Mutating a nanobody against a Bacillus helix-turn-helix protein

An arginine stood out at this binding site, a positive charge in the middle of a run of leucines and valines. It belonged to the target, a helix-turn-helix domain-containing protein from Bacillus, shown here as what may be a single domain.

Target sequence: MSNAEGLRVLVDIDDLPTHQQIRVKRVAEGLTQTHLVELLGLPNVPFLSYIETGAKPIPKWLETGMKRYLYEEVYKDGQLQKNVD

Starting nanobody: EVQLVESGGGLVQPGGSLTLSCAASGSIANANVMAWYRQAPGKKRELVAGINSFGLIRYMDSVKGRFTISRDNAKNSVYLQMNSLRAEDTAVYYCTATFLLREPRRVVLYWGQGTLVTVSS

The two are predicted to dock like this:
Amino acid sequence: MSNAEGLRVLVDIDDLPTHQQIRVKRVAEGLTQTHLVELLGLPNVPFLSYIETGAKPIPKWLETGMKRYLYEEVYKDGQLQKNVD
Amino acid sequence: EVQLVESGGGLVQPGGSLTLSCAASGSIANANVMAWYRQAPGKKRELVAGINSFGLIRYMDSVKGRFTISRDNAKNSVYLQMNSLRAEDTAVYYCTATFLLREPRRVVLYWGQGTLVTVSS
């Protein structure tokens, strides 16, 4: 049982269901839901919240953008970064 | 890997100020989030302030307007300027760094050893 000082917490993102991957990645990047709504062009915060909790599925129009967010480089100054193979 | 060392804690009277420093033994330029947490005796550890790689800053409500987080990548350092200190701010303060790795896709959180801040008359 690891305690306070020096604790390193590891979460393997690929082991999580997709909706949790979104929330974990966003939190690990230090982004608010409002900021991610702006970055991905989502309608509003409640929309993202329903997706992150798994209450609603990712709609088809968002699949490409969400896959890019999940599996590509993080956004850099609002510019989309593309991961190399 | 990163090691974090906090300094600047101490005993201060209510209304006083302290600056906490966090020196990193690796490059913090790649950290997705640098943050300060605190833990008072008998309480859960709580986020005080965070700053991400884009410069987005977050504060817990009770410290807004009193505390300022800043990050100096050239000095591999993160700071917490604490003003208008109150007894309720008494806690051990921990510096943290969060990294989002690409292969494997993994979140790693590093913690410092902590520095004690005591606010007492």

Every structure and effect on binding described here was computed, and none was measured in an experiment. Numbering is sequential along each chain and follows no antibody scheme. All mutations were in the binder, each made on the best design so far.

In the starting model, the binder's CDR3 ran alongside the target strand carrying that arginine, R8. Binder R105, V107 and L109 formed backbone hydrogen bonds with target I13, V11 and V9, respectively. CDR2 covered a second patch around target E29, G30, L31, H35 and K76.

Trial 1 was V108F+L109W in CDR3, where V108 lay against target R8 and L10, and L109 against V9. Predicted affinity fell sharply. The model could not place the binder reliably, so there were no new contacts to interpret. Adjacent aromatic rings may have been too bulky for the paired strands.

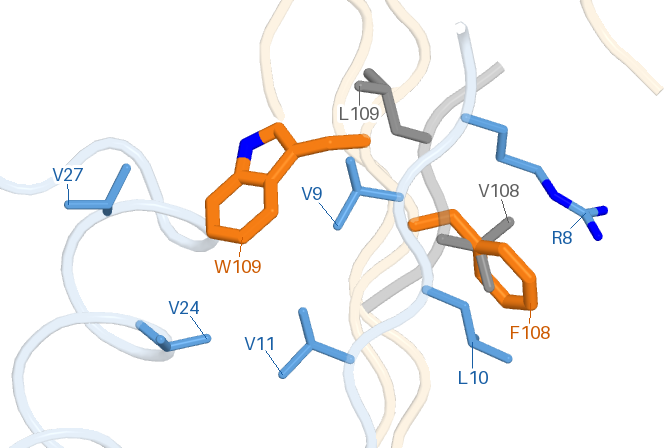
V108F+L109W is shown near target R8, V9, L10 and V11, with old side chains gray, new ones orange and target residues blue. Throughout, dashed lines are the polar contacts of just the one model drawn; the description keeps to bonds found in a majority of the models.

Trial 2 combined N32Y+L109I. N32 in CDR1 only grazed target A28 and E29, while L109 paired with target V9. The variant was far inferior by the score, and its binding position was uncertain. Isoleucine is as large as leucine but branches nearer the backbone, which might have mattered, though the tyrosine could equally have been responsible.

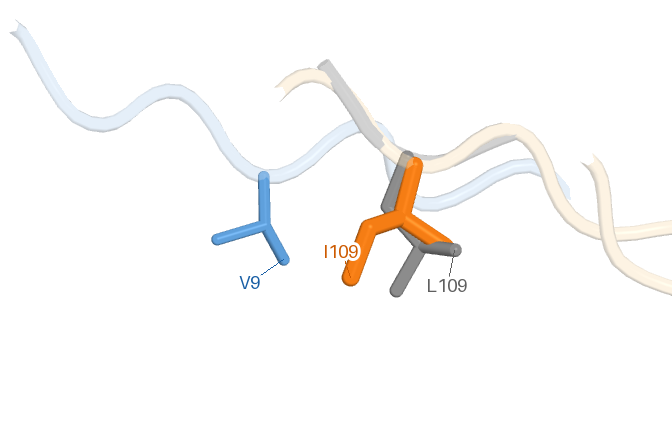
L109I is overlaid on the earlier pose beside target V9.

In trial 3, T98V+R102S changed a CDR3 threonine that rested on target A28 and an arginine that brushed target E73 and N83. Predicted affinity decreased greatly, and no dependable complex emerged. A hydroxyl and a positive charge had been removed together, so their effects could not be separated.

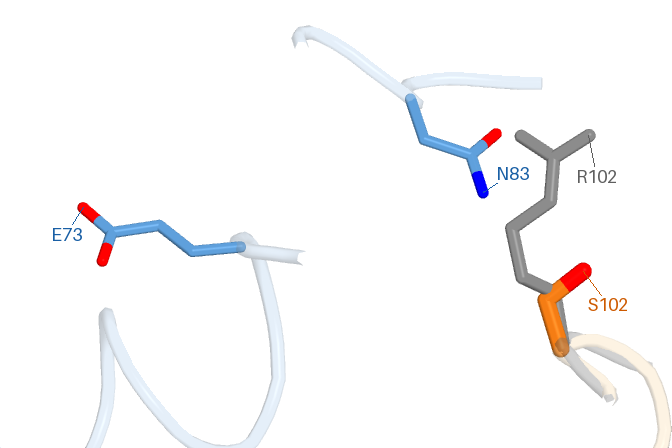
R102S is shown with target E73 and N83.

Trial 4, V107T+L109N, made two CDR3 side chains polar. V107 had nestled against target I13 and A28, and L109 against V9. This design was predicted to bind more weakly and had no well-defined placement. Those target side chains offer no hydrogen-bond partners, so burying polar groups against them was probably costly.

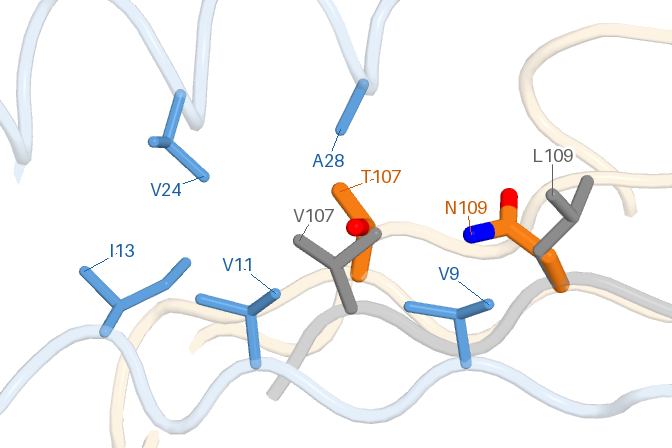
V107T+L109N is overlaid on the earlier pose among target V9, V11, I13 and A28.

Trial 5 was R102L alone, at the CDR3 position that lightly touched target E73 and N83. The predicted effect was strongly negative, leaving the pose unresolved. Such faint contacts did not explain so large a loss. The arginine may have supported the loop's shape or supplied longer-range attraction to acidic target residues.

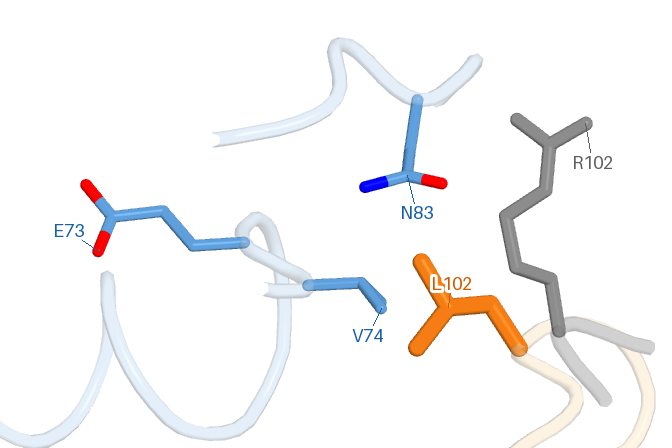
R102L appears with target E73, V74 and N83.

Trial 6 introduced V33M+V108F. V33 in CDR1 skimmed target residues V27 through G30, and V108 contacted target R8 and L10. Predicted affinity fell, with no trustworthy geometry to inspect. V108F had now appeared in two losing pairs, which cast suspicion on the ring without isolating it.

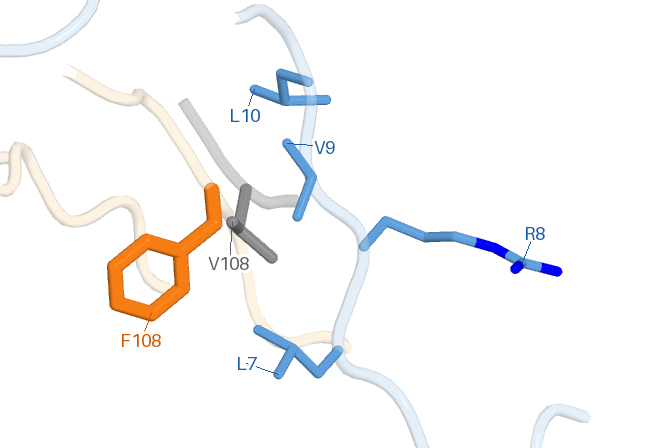
V108F is shown beside target L7, R8, V9 and L10.

Trial 7 was R105Y+L109R. Beyond its backbone pairing, R105 formed a salt bridge with target D14, hydrogen-bonded to Q21 and the L70 backbone, and leaned on I13 and Y71. L109 sat on target V9. The variant was predicted to bind much more weakly and could not be positioned with confidence. Either losing the arginine's polar network or putting a charge against a valine could have accounted for that.

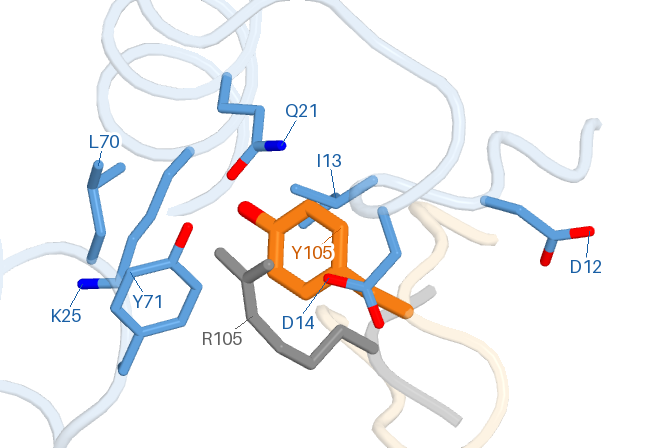
R105Y is overlaid on the earlier pose among target I13, D14, Q21, L70 and Y71.

Trial 8 brought S53M+E103R, in CDR2 and CDR3 respectively, where neither original residue had a consistent target contact. Predicted affinity rose, and both mutations were carried forward. Neither new side chain made a lasting contact either, so direct interactions did not explain the gain. Replacing glutamate with arginine might have suited the acidic target surface near CDR3. The strand contacts also rearranged: binder V107 added a backbone hydrogen bond with target L10, and binder V108 left target R8 for L7 and V9.

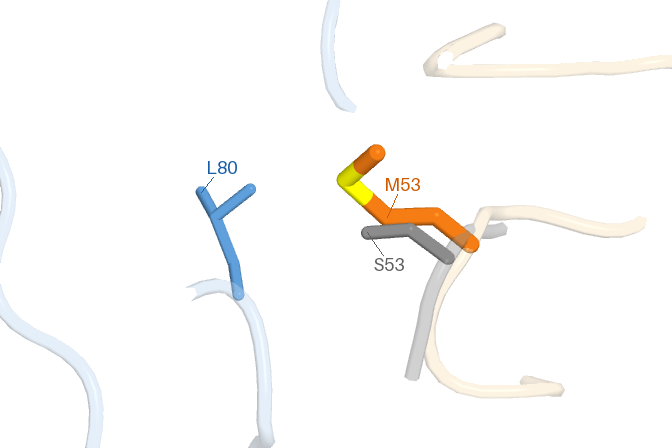
S53M is shown with target L80.

In trial 9, F54R replaced a CDR2 ring that now rested against target L31, Y75 and G78. The result was inferior by the score to the best design so far. R54 found no stable partner, and the binder shifted. Lost hydrophobic contact was a plausible cause, as was a positive charge brought near target K76.

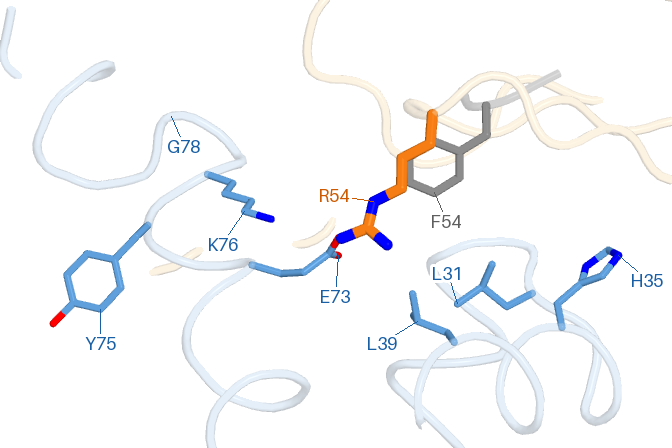
F54R appears with target L31, Y75, K76 and G78.

Trial 10 was R102Y+L109Y. At this stage R102 grazed target Y71 and V84, while L109 paired with the backbone of target R8 and touched L10. Predicted affinity decreased. Y102 lay against target V74, and Y109 paired with target V9 while contacting V9 and V11. Both rings found room, so the cost may have come from losing the arginine, as in trial 5, or from binder V107 giving up its contacts with target L10.

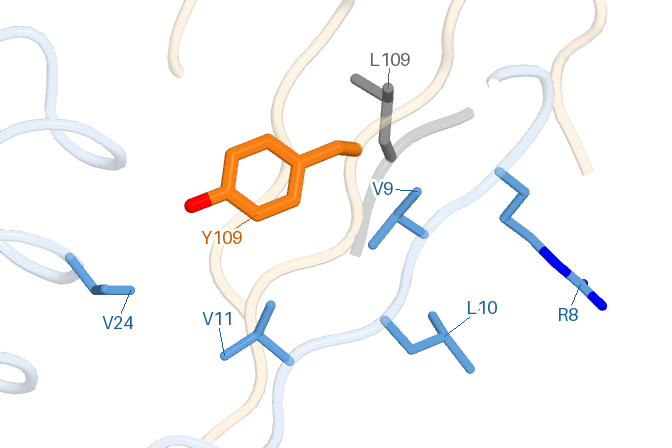
L109Y is shown along target R8, V9, L10 and V11.

Trial 11 paired N52L+T98Y. N52 in CDR2 hydrogen-bonded to the backbone of target E29 and G30, and T98 was just within reach of target A28. The predicted effect was strongly negative, and no reliable arrangement was found. Leucine cannot replace an amide's hydrogen bonds, and tyrosine needs far more space than threonine, so either could have disrupted the fit.

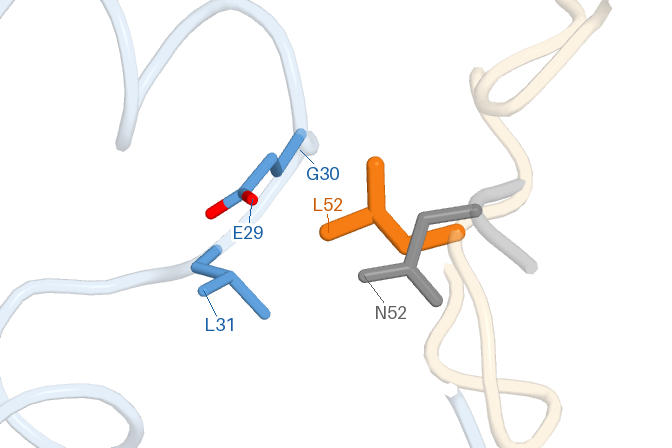
N52L is overlaid on the earlier pose beside target E29, G30 and L31.

Trial 12, F54Y+R102N, added a hydroxyl to the ring on target L31, Y75 and G78, and replaced the arginine near target Y71 and V84. Predicted affinity fell steeply, with the complex poorly defined. This fitted the earlier losses on replacing R102, although the tyrosine's share remained unknown.

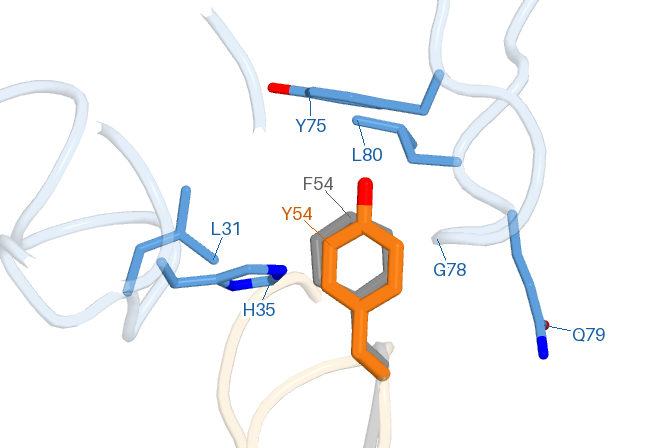
F54Y is overlaid on the earlier pose near target L31, H35, Y75 and G78.

Trial 13 was R102N+V107I. R102 had only its glancing contacts, whereas V107 was surrounded by target L10, V11, I13 and A28. The pair proved far inferior by the score and yielded no credible pose. An extra carbon might have crowded position 107, but removing R102 could have been enough by itself.

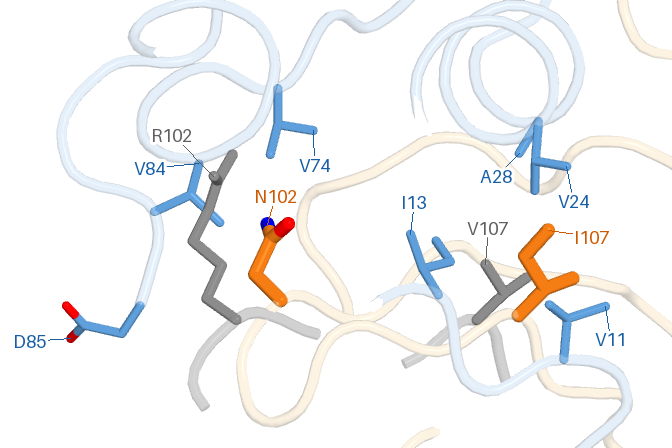
R102N+V107I is shown with target V11, I13, A28, V74 and V84.

In trial 14, V107F alone changed that same enclosed valine. The design was predicted to bind far more weakly, and its placement was again unclear. Together with the threonine and isoleucine variants, this suggested a small hydrophobic recess, where a ring could pry the paired backbones apart.

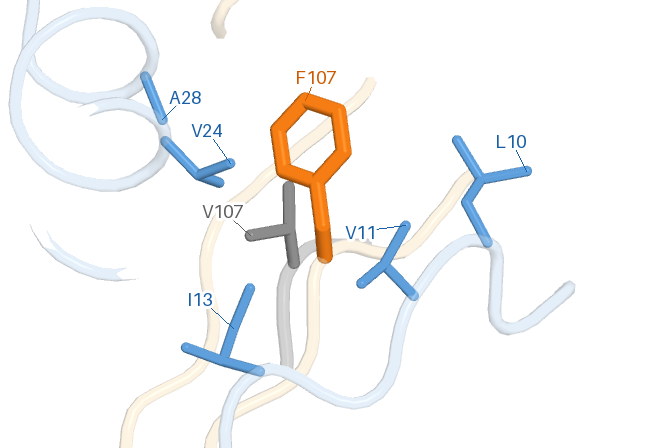
V107F appears among target L10, V11, I13, V24 and A28.

Trial 15 made V33F+R105W. V33 lay at the edge of target A28, E29 and G30, and R105 held its network with target D14, Q21 and L70. The predicted effect was negative. W105 kept the backbone pairing, gained a backbone hydrogen bond to target D14 and spread across I13, Q21, K25, L70 and Y71, but the salt bridge was gone. F33 settled on target G30 as binder N52 lost contact with it. The added packing apparently did not repay the lost polar interactions.

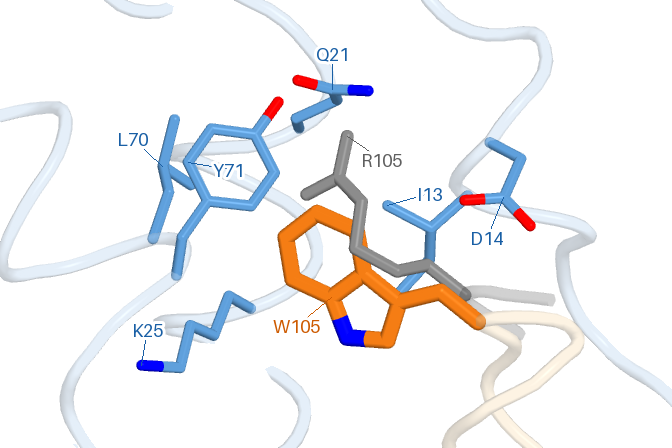
R105W is shown with target I13, D14, Q21, K25, L70 and Y71.

Trial 16, R105H+V108Y, replaced the arginine bridged to target D14 and the valine against target L7 and V9. Predicted affinity decreased. H105 hydrogen-bonded to target D14 but no longer reached Q21 or L70, and Y108 lay over target R8 and L10. Histidine is shorter than arginine and mostly neutral, which likely made it an incomplete substitute, though the tyrosine may also have contributed.

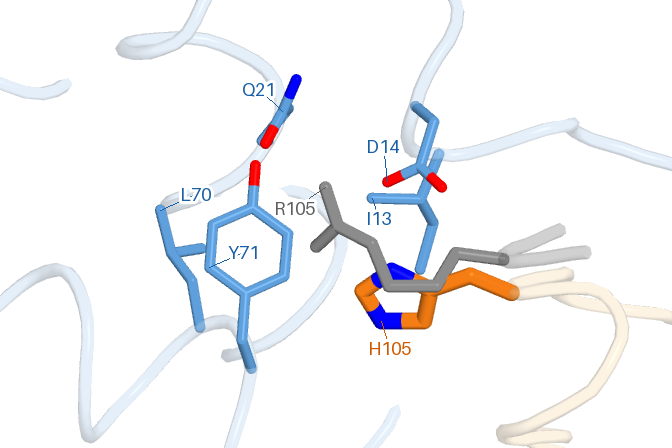
R105H appears with target I13, D14, Q21, L70 and Y71.

Trial 17 was R58Q+V108D. R58 in CDR2 scarcely reached target L31 and T32, and V108 rested on target L7 and V9. This variant was predicted to bind more tightly and became the best design so far. Q58 hydrogen-bonded to the backbone of target G30 and touched T32. D108 formed a salt bridge with target R8 while contacting L10, so it probably used a charge that valine and the aromatic residues could not complement. Both mutations made new contacts, and this trial alone could not divide the credit.

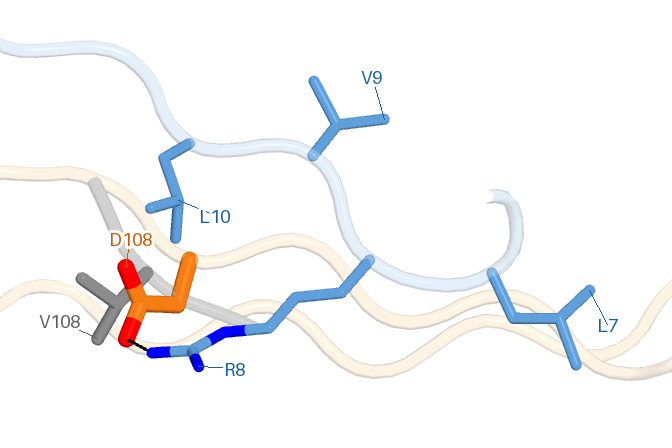
V108D is shown beside target L7, R8, V9 and L10.

Trial 18 was F54E, at a ring that by now only brushed target Y75. Predicted affinity increased, and the mutation was kept. E54 lay along target Y75 and K76 and hydrogen-bonded to the D77 backbone. That bond, perhaps helped by the positive charge of target K76, seemed to outweigh repulsion from the nearby D77 side chain. The charge argument also fitted F54R, though that mutation had removed a more fully engaged ring.

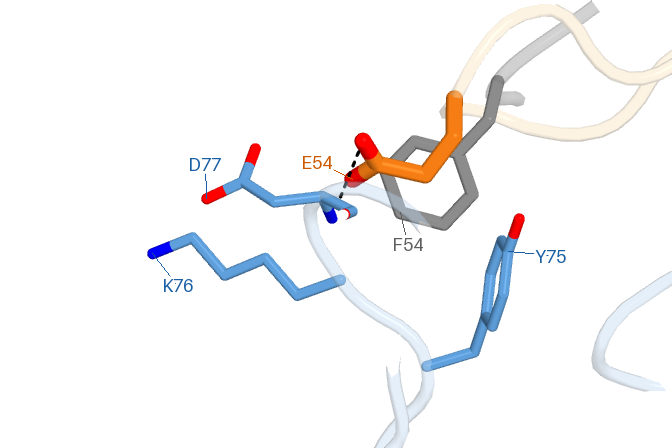
F54E appears with target Y75, K76 and D77.

In trial 19, D108V restored valine in place of the aspartate that bridged to target R8 and touched L10. Predicted affinity fell. V108 kept the contact with target L10 but lost the salt bridge, and binder Y110 lost its hydrogen bond to target R8. This reversal isolated the aspartate's benefit, most likely through its pairing with that arginine.

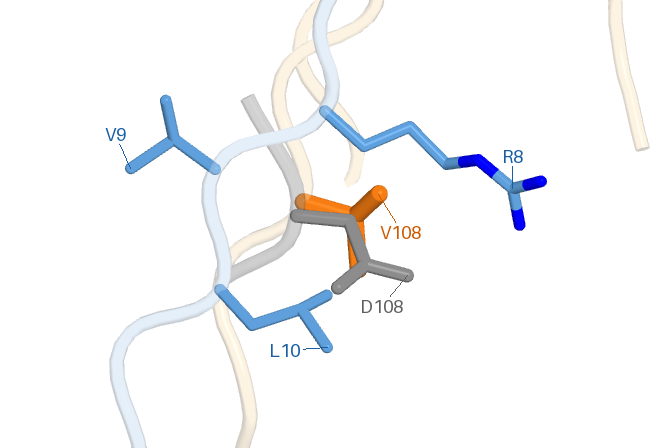
D108V is shown with target R8, V9 and L10.

The best design overall came from trial 18 and carried S53M+F54E+R58Q+E103R+V108D. It was far superior to the start by the score, with moderate confidence in the modelled interface.

Final nanobody: EVQLVESGGGLVQPGGSLTLSCAASGSIANANVMAWYRQAPGKKRELVAGINMEGLIQYMDSVKGRFTISRDNAKNSVYLQMNSLRAEDTAVYYCTATFLLRRPRRVDLYWGQGTLVTVSS

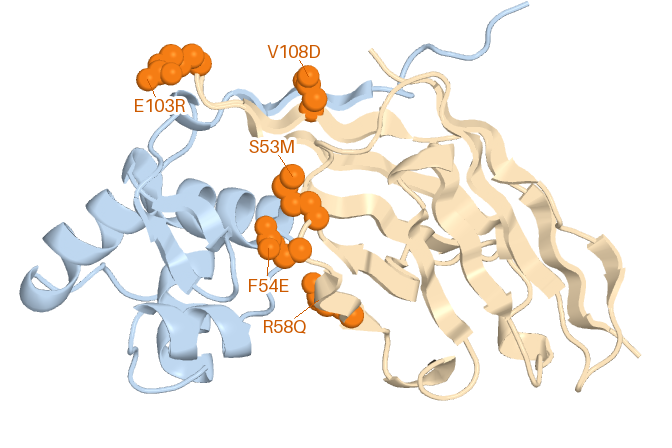
The whole final complex is shown with the target pale blue, the binder pale orange and the mutated side chains as orange spheres.

For this target, the predictions favored a CDR3 that paired its backbone with target V9, V11 and I13 and matched each side chain to its surroundings. That meant arginine at binder position 105 for target D14, Q21 and L70, a small valine at 107 against target I13, V24 and A28, and aspartate at 108 beside target R8. Binder L109 was also retained, although its replacements were only tried alongside other mutations. On CDR2, the favored residues were N52, E54 and Q58, all polar side chains that hydrogen-bonded to the target backbone. Binder M53 and R103 helped as a pair, for reasons that stayed unclear.

The predictions argued against a ring at binder position 107 or arginine at 54 and, less directly, against aromatic residues at 105, 108 and 109 or polar ones at 107 and 109. They also favored leaving binder R102 alone: its contacts looked marginal, yet predicted affinity fell in every variant that replaced it.